# Antibody Fv variants against a transglycosylase SLT domain

The target is a transglycosylase SLT domain-containing protein from Rhodospirillales.

Target sequence (residues cited without a prefix): MMILYLKCMLAVAAATSLPPRVLPVIQAIEGGRVGMARADANGTEDLGVMQVNSLWLPALAARAMLTEGETRQRLINDPCFNIAAAALILRTYLAETHGALLPAIGDYHSHTPALNAAYLAQAEQTAARLFNTPDR

Starting Fv (heavy chain H:, light chain L:, each numbered sequentially): VH: EVQLVQSGAEVKKPGESLKISCKGSGYKSKDYAFGWVRQMPGKGLEWMGIINLLNSITRYSPSFQGQVTISADKSISTAYLQWSSLKASDTAMYYCARHNLTFGISWIFDYWGQGTLVTVSS VL: QSVLTQPPSVSGAPGQRVTISCTGSSSNIGRGALVHWYQQLPGTAPKLLIYGNEYRPSGVPDRFSGSKSGTSASLAITGLQSEDEADYYCQSYDDSEFGGVFGGGTKLTVL

A model of the two together, with the target as the first chain:
């Protein structure tokens, strides 16, 4: 299975000190693509290749030195910008979980324990599918 | 090729105003901001502030907030650093440097101007 | 008072290994902020040497390497050469400064 935007994902993972497999797994679960803006029931949107939620627009805009409108457009249309934003969100959750990677990955989807745990189970299955090395 | 070209050296007296410039070329400017960095004689580097050339959003180091004005003219890809009233303590080398906005979580200055020496003396 | 602390100077003989430390806090390196390194040769502008803790831009020899652990980062130079004599600065984003702050700088002398 081909990893989308592999050069960007490796560069971002290195620059943010994330394990190299984390961002591809999240992308595969989220299923986002360039140009995508998916409305959620609560009035927010999930944007672009990593499905970055629009609740993050104020924080991302401040860090990127953009308006919220410019940030929304970049998240939708620029895959590397979107992947970098997802990495920043994960770094934020890693701080909240005191470096615990799996809970931080679950938090990317939900802080609700049952939804977090379901996402983690899916992440483990997706990682196995993407990165399993066949036995010799 | 990426270049940042700064205006020439300045010799000024205390109380005079000054505006120095930094012009970028060799890249698409939508993904980059310009930072200003001071280096006092024999001292280290000090981050002063940064501006996104396309939308003029500006951020200052707390130590420099209110001490200088950073501005831009996006039509000529140029950032400016300006004093309304120079002091002898403003004598320093001033560098501009390019910040990559695409990875907005890492404040990398990947290309630097040649520097503008500002001398303020009676 | 620098937010990022570096030794004022280090020295080594040609061919030796030297390290330059950069010590931060929980408002920068300790919160996971990346560390970048700049080299300033005498009389010249700084240039990017290491970014993202450990990555070298094109044209930087692999004898320069960076690492990060806890609240500290380190620049290592192996196979020390006379042209490495310069000032070296670490840089990291600091929450309280709202920007990328520099360490105080380290003068490397090649003996």
């Amino acid at each position: 299975m081909m990893i989308l935007y592999l050069k960007c994902m490796l560069a971002v993972a290195a620059a943010t000190s994330l394990p190299p497999r984390v961002l591809p797994v999240i992308q595969a679960i989220e299923g986002g693509r360039v140009g995508m803006a998916r409305a959620d029931a609560n009035g927010t949107e999930d944007l672009g290749v990593m499905q970055v939620n629009s609740l993050w627009l104020p924080a991302l805009a401040a860090r990127a030195m953009l308006t919220e409108g410019e940030t929304r457009q970049r998240l939708i249309n620029d895959p590397c910008f979107n992947i970098a934003a997802a990495a920043l969100i994960l770094r934020t959750y890693l701080a909240e979980t005191h470096g615990a990677l799996l809970p931080a990955i679950g938090d990317y989807h939900s802080h609700t324990p049952a939804l977090n745990a379901a996402y983690l189970a899916q992440a483990e299955q997706t990682a196995a599918r993407l990165f399993n090395t066949p036995d010799r | 090729e990426v270049q940042l070209v700064q205006s020439g050296a300045e010799v000024k007296k205390p109380g005079e105003s000054l505006k120095i410039s930094c012009k970028g070329s060799g890249y698409k400017s939508k993904d980059y901001a310009f930072g200003w960095v001071r280096q006092m004689p024999g001292k280290g580097l000090e981050w002063m502030g940064i501006i996104n050339l396309l939308n003029s959003i500006t951020r200052y180091s707390p130590s420099f907030q209110g001490q200088v004005t950073i501005s831009a003219d996006k039509s000529i890809s140029t950032a400016y650093l300006q004093w309304s009233s120079l002091k002898a303590s403003d004598t320093a080398m001033y560098y501009c440097a390019r910040h990559n906005l695409t990875f907005g979580i890492s404040w990398i200055f990947d290309y630097w101007g040649q520097g503008t020496l500002v001398t303020v003396s009676s | 008072q620098s937010v990022l602390t570096q030794p004022p100077s280090v020295s080594g003989a040609p061919g030796q290994r030297v390290t330059i430390s950069c010590t931060g806090s929980s408002s920068n390196i300790g919160r996971g902020a990346l560390v970048h390194w700049y080299q300033q040769l005498p009389g010249t502008a700084p240039k990017l040497l290491i970014y993202g803790n450990e990555y070298r831009p094109s044209g930087v020899p692999d004898r320069f390497s960076g690492s990060k652990s806890g609240t500290s980062a380190s620049l290592a130079i192996t196979g020390l050469q006379s042209e490495d004599e310069a000032d070296y600065y670490c840089q990291s984003y600091d929450d309280s400064e709202f920007g990328g702050v520099f360490g105080g700088g380290t003068k490397l002398t090649v003996l």

Every structure and binding effect below is computed, not measured.

## The light-chain edge and the M65 loop

The first design, L:G32K + L:Y55F, is a poorer predicted binder than the starting Fv, which serves as the template until a variant outranks it. In the template, L:G32 in CDR-L1 grazes R91, and L:Y55 in CDR-L2 rests on A14. The variant has no reliable pose. Lysine may repel R91, but neither substitution is tested alone.

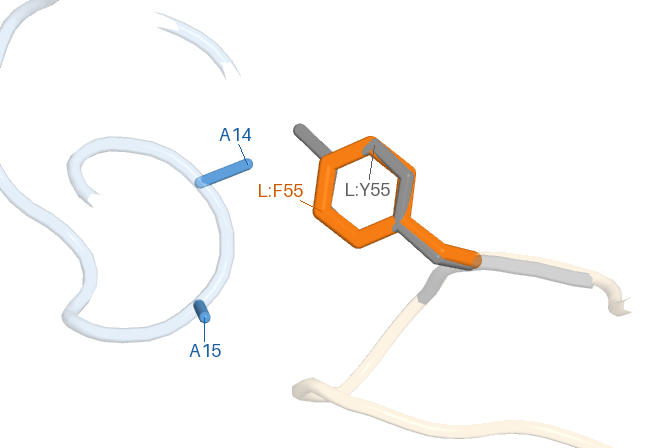
L:Y55F near A14 and A15, overlaid on the template pose, with the old side chain gray, the new one orange and target residues blue. Here and below, any dashes link polar atoms that lie close in one sampled model; the discussion ignores those that don't recur across predictions.

H:N52F gives a predicted loss. The CDR-H2 asparagine lies against M65 and hydrogen-bonds to its backbone. Phenylalanine is bulkier and cannot make that bond, a plausible cause, although its own placement is uncertain.

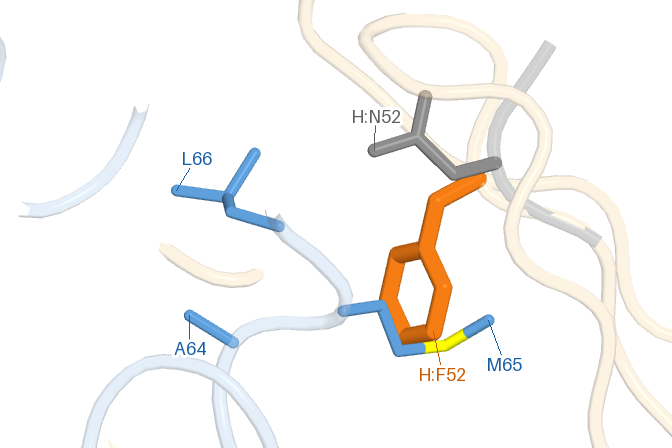
H:N52F overlaid on the template pose, beside A64, M65 and L66.

H:N52F + L:Y93E is also expected to be a weaker binder than the template. The added substitution removes a CDR-L3 ring that lies against R63. Glutamate could in principle pair with that arginine, but no dependable pose emerges, and it does not rescue H:N52F.

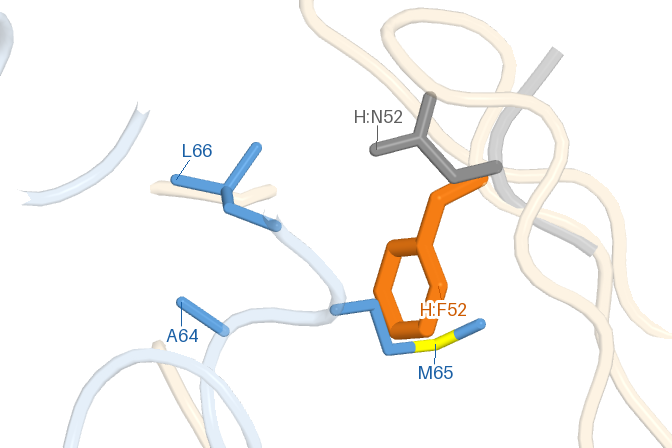
H:N52F from the paired design, overlaid on the template pose near A64, M65 and L66.

L:L34H makes a poorer predicted binder. This CDR-L1 leucine sits against T16. The modelling cannot settle the new complex, but a flat, more polar histidine may fit there less well than an aliphatic side chain.

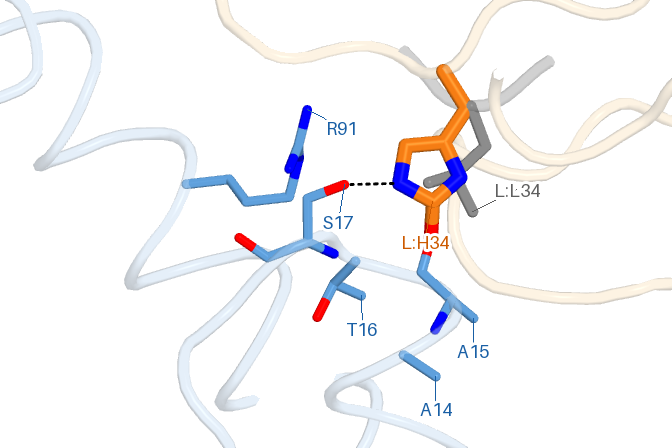
L:L34H with A14, A15, T16, S17 and R91.

## Around the heavy-chain loops

A predicted loss follows H:G104R + L:Y55R. H:G104 in CDR-H3 lightly touches R63, so arginine could bring both crowding and repulsion, while the other substitution removes the ring on A14. With no trustworthy pose and both changes made together, the cause stays open.

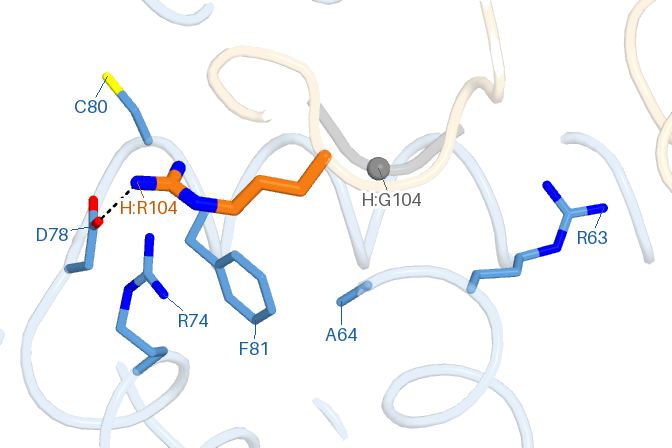
H:G104R among R63, A64, R74, D78, C80 and F81.

H:R59F + H:L101I is expected to be a weaker binder. H:R59 in CDR-H2 donates a hydrogen bond to the A62 backbone, and H:L101 in CDR-H3 brushes A64, M65 and F81. Losing the donor may matter, but the variant is not reliably placed, and the branching of isoleucine could also contribute.

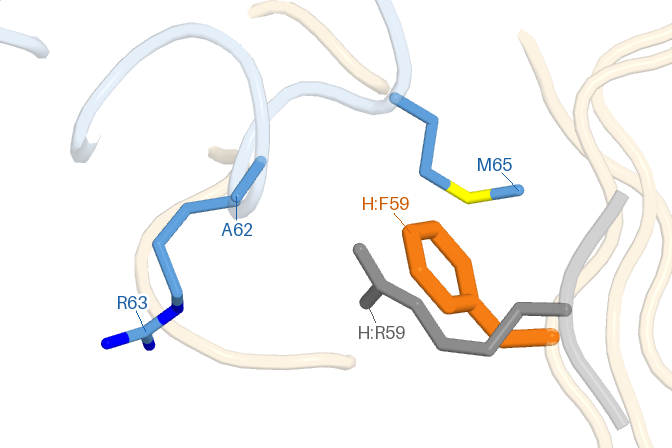
H:R59F beside A62, R63 and M65.

With H:T58A, the Fv is a poorer predicted binder. This CDR-H2 threonine only skims M65, and the new pose is uncertain, so contacts do not explain the result.

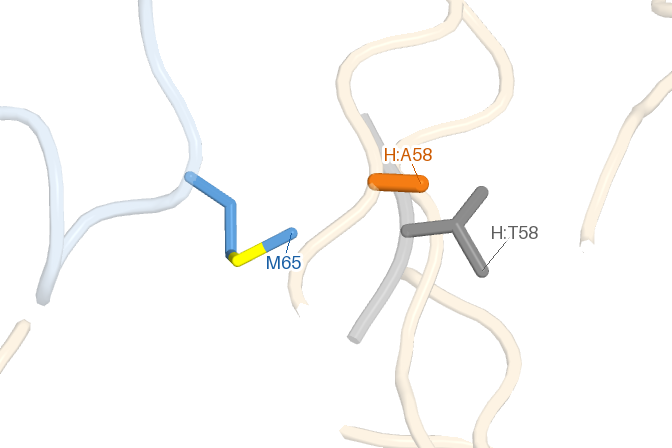
H:T58A next to M65.

H:D31Q brings a predicted loss. The CDR-H1 aspartate forms a salt bridge with R74 while lying near the like-charged D78. Neutral glutamine would remove both effects. No firm pose is available, but the result suggests that the attraction outweighs the repulsion.

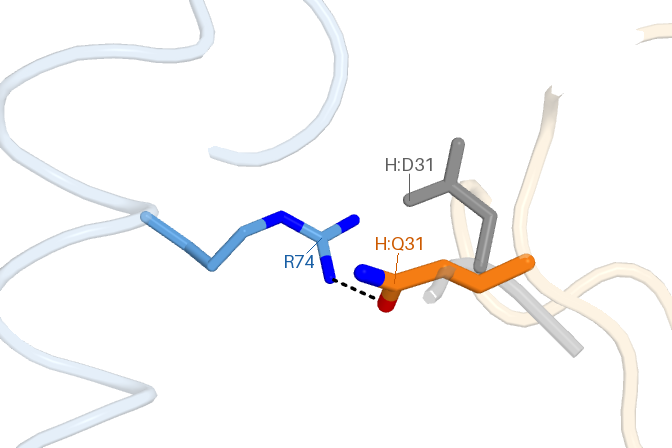
H:D31Q with R74.

## The R63 to E70 stretch and its surroundings

L:A33N gives a predicted gain and becomes the template. Alanine at this CDR-L1 position has no steady contact, whereas asparagine hydrogen-bonds to R63. Elsewhere, H:S106 gains a bond to the A15 backbone, and H:W107 bonds to the R63 backbone and leans on M65, while L:N53 loses its bond to S17. The added polar contact may help seat the neighbouring CDR-H3.

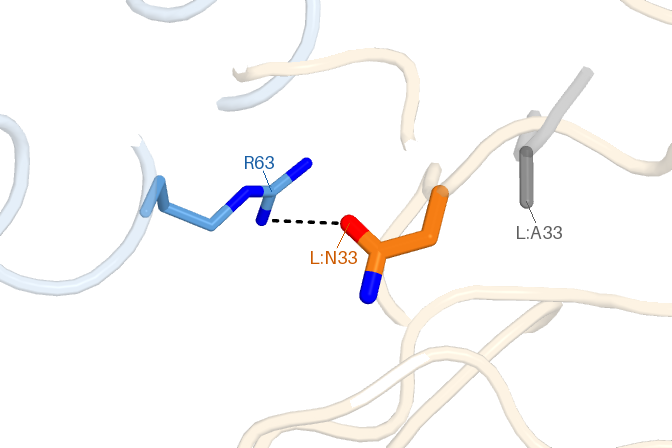
L:A33N with R63.

H:I57L leaves predicted binding about the same and is not kept. Either side chain at this CDR-H2 position covers M65 and L66, as suits their similar size and hydrophobicity. Contacts of H:N52 with M65, H:T102 with C80 and the H:I105 backbone with R63 loosen, and L:R31 comes near R63, with no evident net cost.

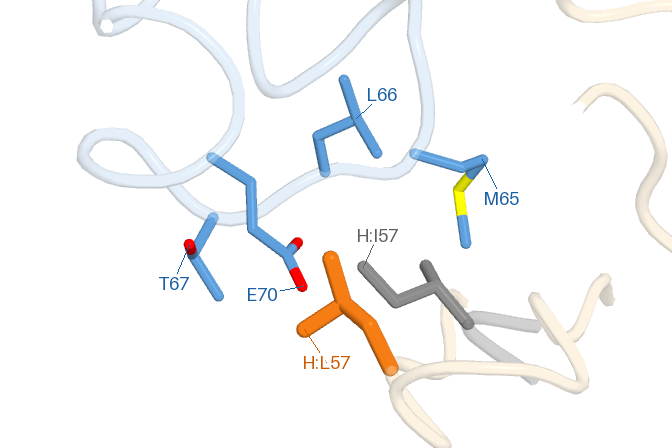
H:I57L beside M65, L66, T67 and E70.

L:R31F causes a large predicted loss. The CDR-L1 arginine makes only glancing contact with A95, and the variant yields no credible pose. So light a contact does not account for an effect this size.

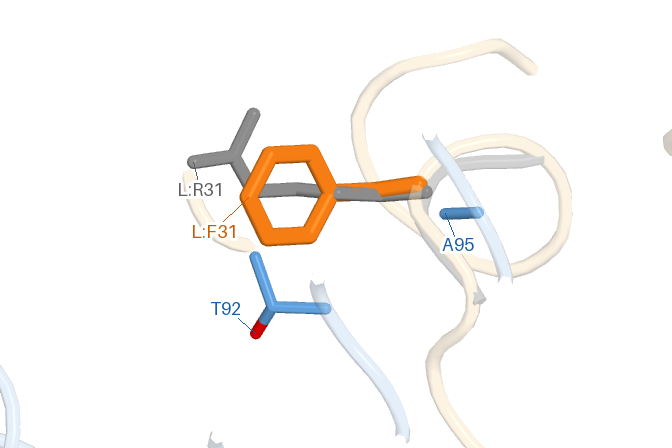
L:R31F near T92 and A95.

H:I57R + L:E54N is expected to be a much stronger binder, and both substitutions enter the template. H:R57 trades packing on M65 and L66 for a salt bridge with E70, while L:N54 in CDR-L2 keeps the hydrogen bond that glutamate makes to S17. H:I105 now reaches A85 and L:L34 reaches R91. In exchange, H:N52 and H:N55 give up their bonds to M65 and E70 respectively, and H:T102 eases off C80. The salt bridge is a plausible source of the gain, but its share cannot be separated from that of L:E54N.

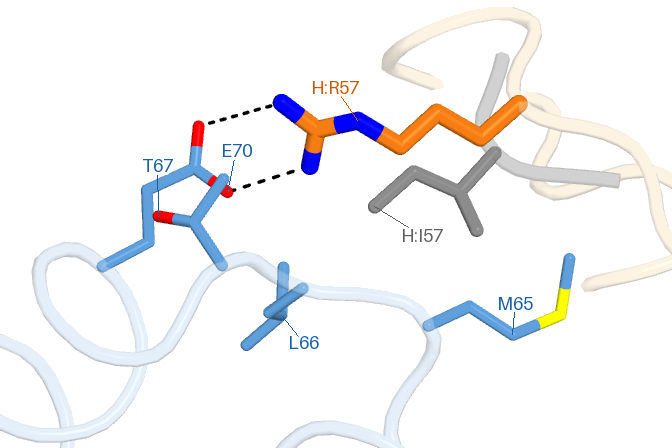
H:I57R beside M65, L66, T67 and E70.

## CDR-L3, CDR-L1 and the adjoining CDR-H3

L:E97L makes a better predicted binder and is carried forward. Neither side chain at this CDR-L3 position touches the target steadily, so contacts offer no explanation. An indirect effect of charge or loop shape is possible.

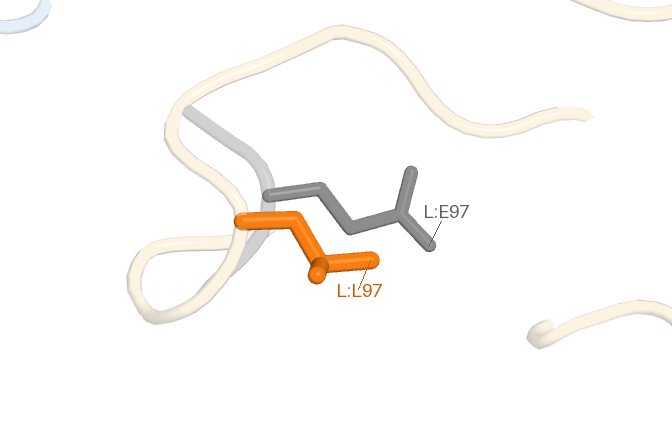
L:E97L, with no target residue near enough to draw.

For L:Y93G, the predicted loss is large. Glycine leaves nothing where the tyrosine ring meets R63. H:R59 also loses its bond to A62, and H:I105 withdraws from A64 and A85. New contacts with M65 from H:N52, H:R57 and H:L101 do not compensate. The ring probably supports both R63 and the surrounding fit.

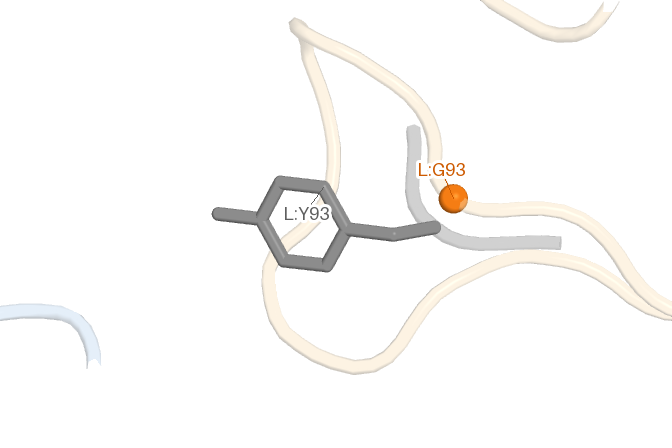
L:Y93G, with the template laid onto the variant's pose and no target residue within drawing range.

L:L34S is expected to be a weaker binder. Leucine's packing against T16 and R91 gives way to a serine hydrogen bond with the A15 backbone, and the L:G52 backbone gains a bond to S17. Together with L:L34H, this suggests that nonpolar packing is worth more here than polar bonding.

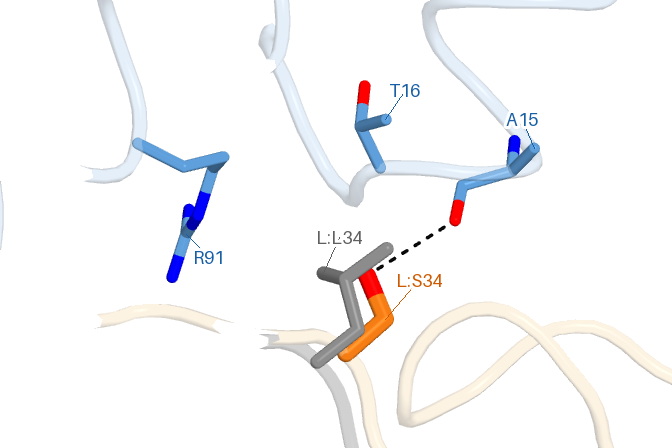
L:L34S with A15, T16 and R91.

H:T102P + L:R31D is a far poorer predicted binder. In CDR-H3, threonine grazes R74, C80, F81 and A84, and proline only A84. L:D31 skims T92 and A95 and removes a like charge near R63, while H:R59 and L:Y55 gain packing on M65 and S17 respectively. These shifts explain little. Proline may distort the loop, and the L:R31F result suggests that losing arginine is itself costly, but neither cause is isolated here.

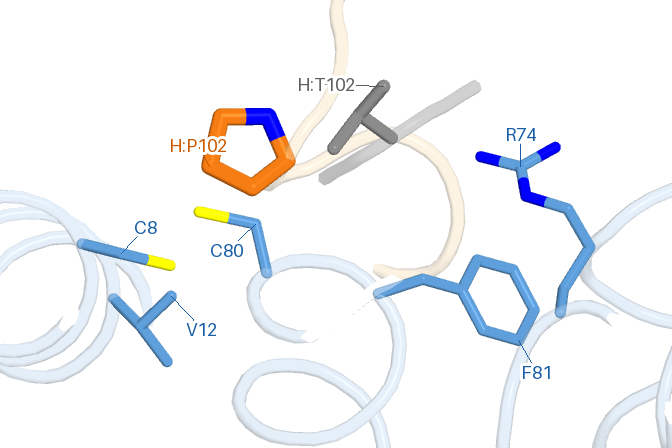
H:T102P among C8, V12, R74, C80 and F81.

## The whole interface

The best design carries H:I57R + L:A33N + L:E54N + L:E97L and is expected to be a much stronger binder than the starting Fv, with a confidently modelled interface.

Its sequence: VH: EVQLVQSGAEVKKPGESLKISCKGSGYKSKDYAFGWVRQMPGKGLEWMGIINLLNSRTRYSPSFQGQVTISADKSISTAYLQWSSLKASDTAMYYCARHNLTFGISWIFDYWGQGTLVTVSS VL: QSVLTQPPSVSGAPGQRVTISCTGSSSNIGRGNLVHWYQQLPGTAPKLLIYGNNYRPSGVPDRFSGSKSGTSASLAITGLQSEDEADYYCQSYDDSLFGGVFGGGTKLTVL

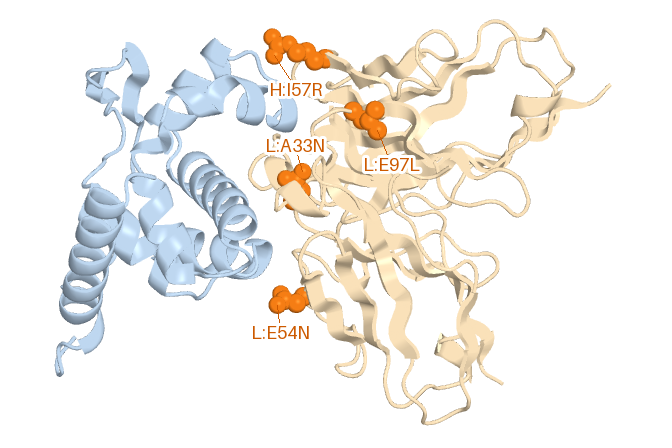
The final complex, with the target pale blue, the binder pale orange and side chains that differ from the start as orange spheres.

The predictions favor a binder that surrounds R63 with an aromatic ring at L:Y93, a hydrogen-bonding amide at L:N33 and a carboxylate at L:D95, supported by hydrogen bonds from H:W107 and the H:I105 backbone. They also favor complementary charges, with H:D31 facing R74 and H:R57 facing E70, plus a donor at H:R59 for the A62 backbone and a polar partner for S17 at L:N54.

Hydrophobic side chains cover the target's helices in the model: H:F103 on A11 and V12, H:I105 on A64, A84, A85 and L88, L:L34 on T16 and R91, and L:Y55 on A14. Of these, only L:L34 is tested alone.

The predictions argue against stripping the ring from L:Y93, making L:L34 polar, neutralizing H:D31 or putting a bulky aromatic at H:N52. They also prefer L:R31, H:T58 and L:L97 to the alternatives tried, so a position with little direct contact should not be assumed free to change.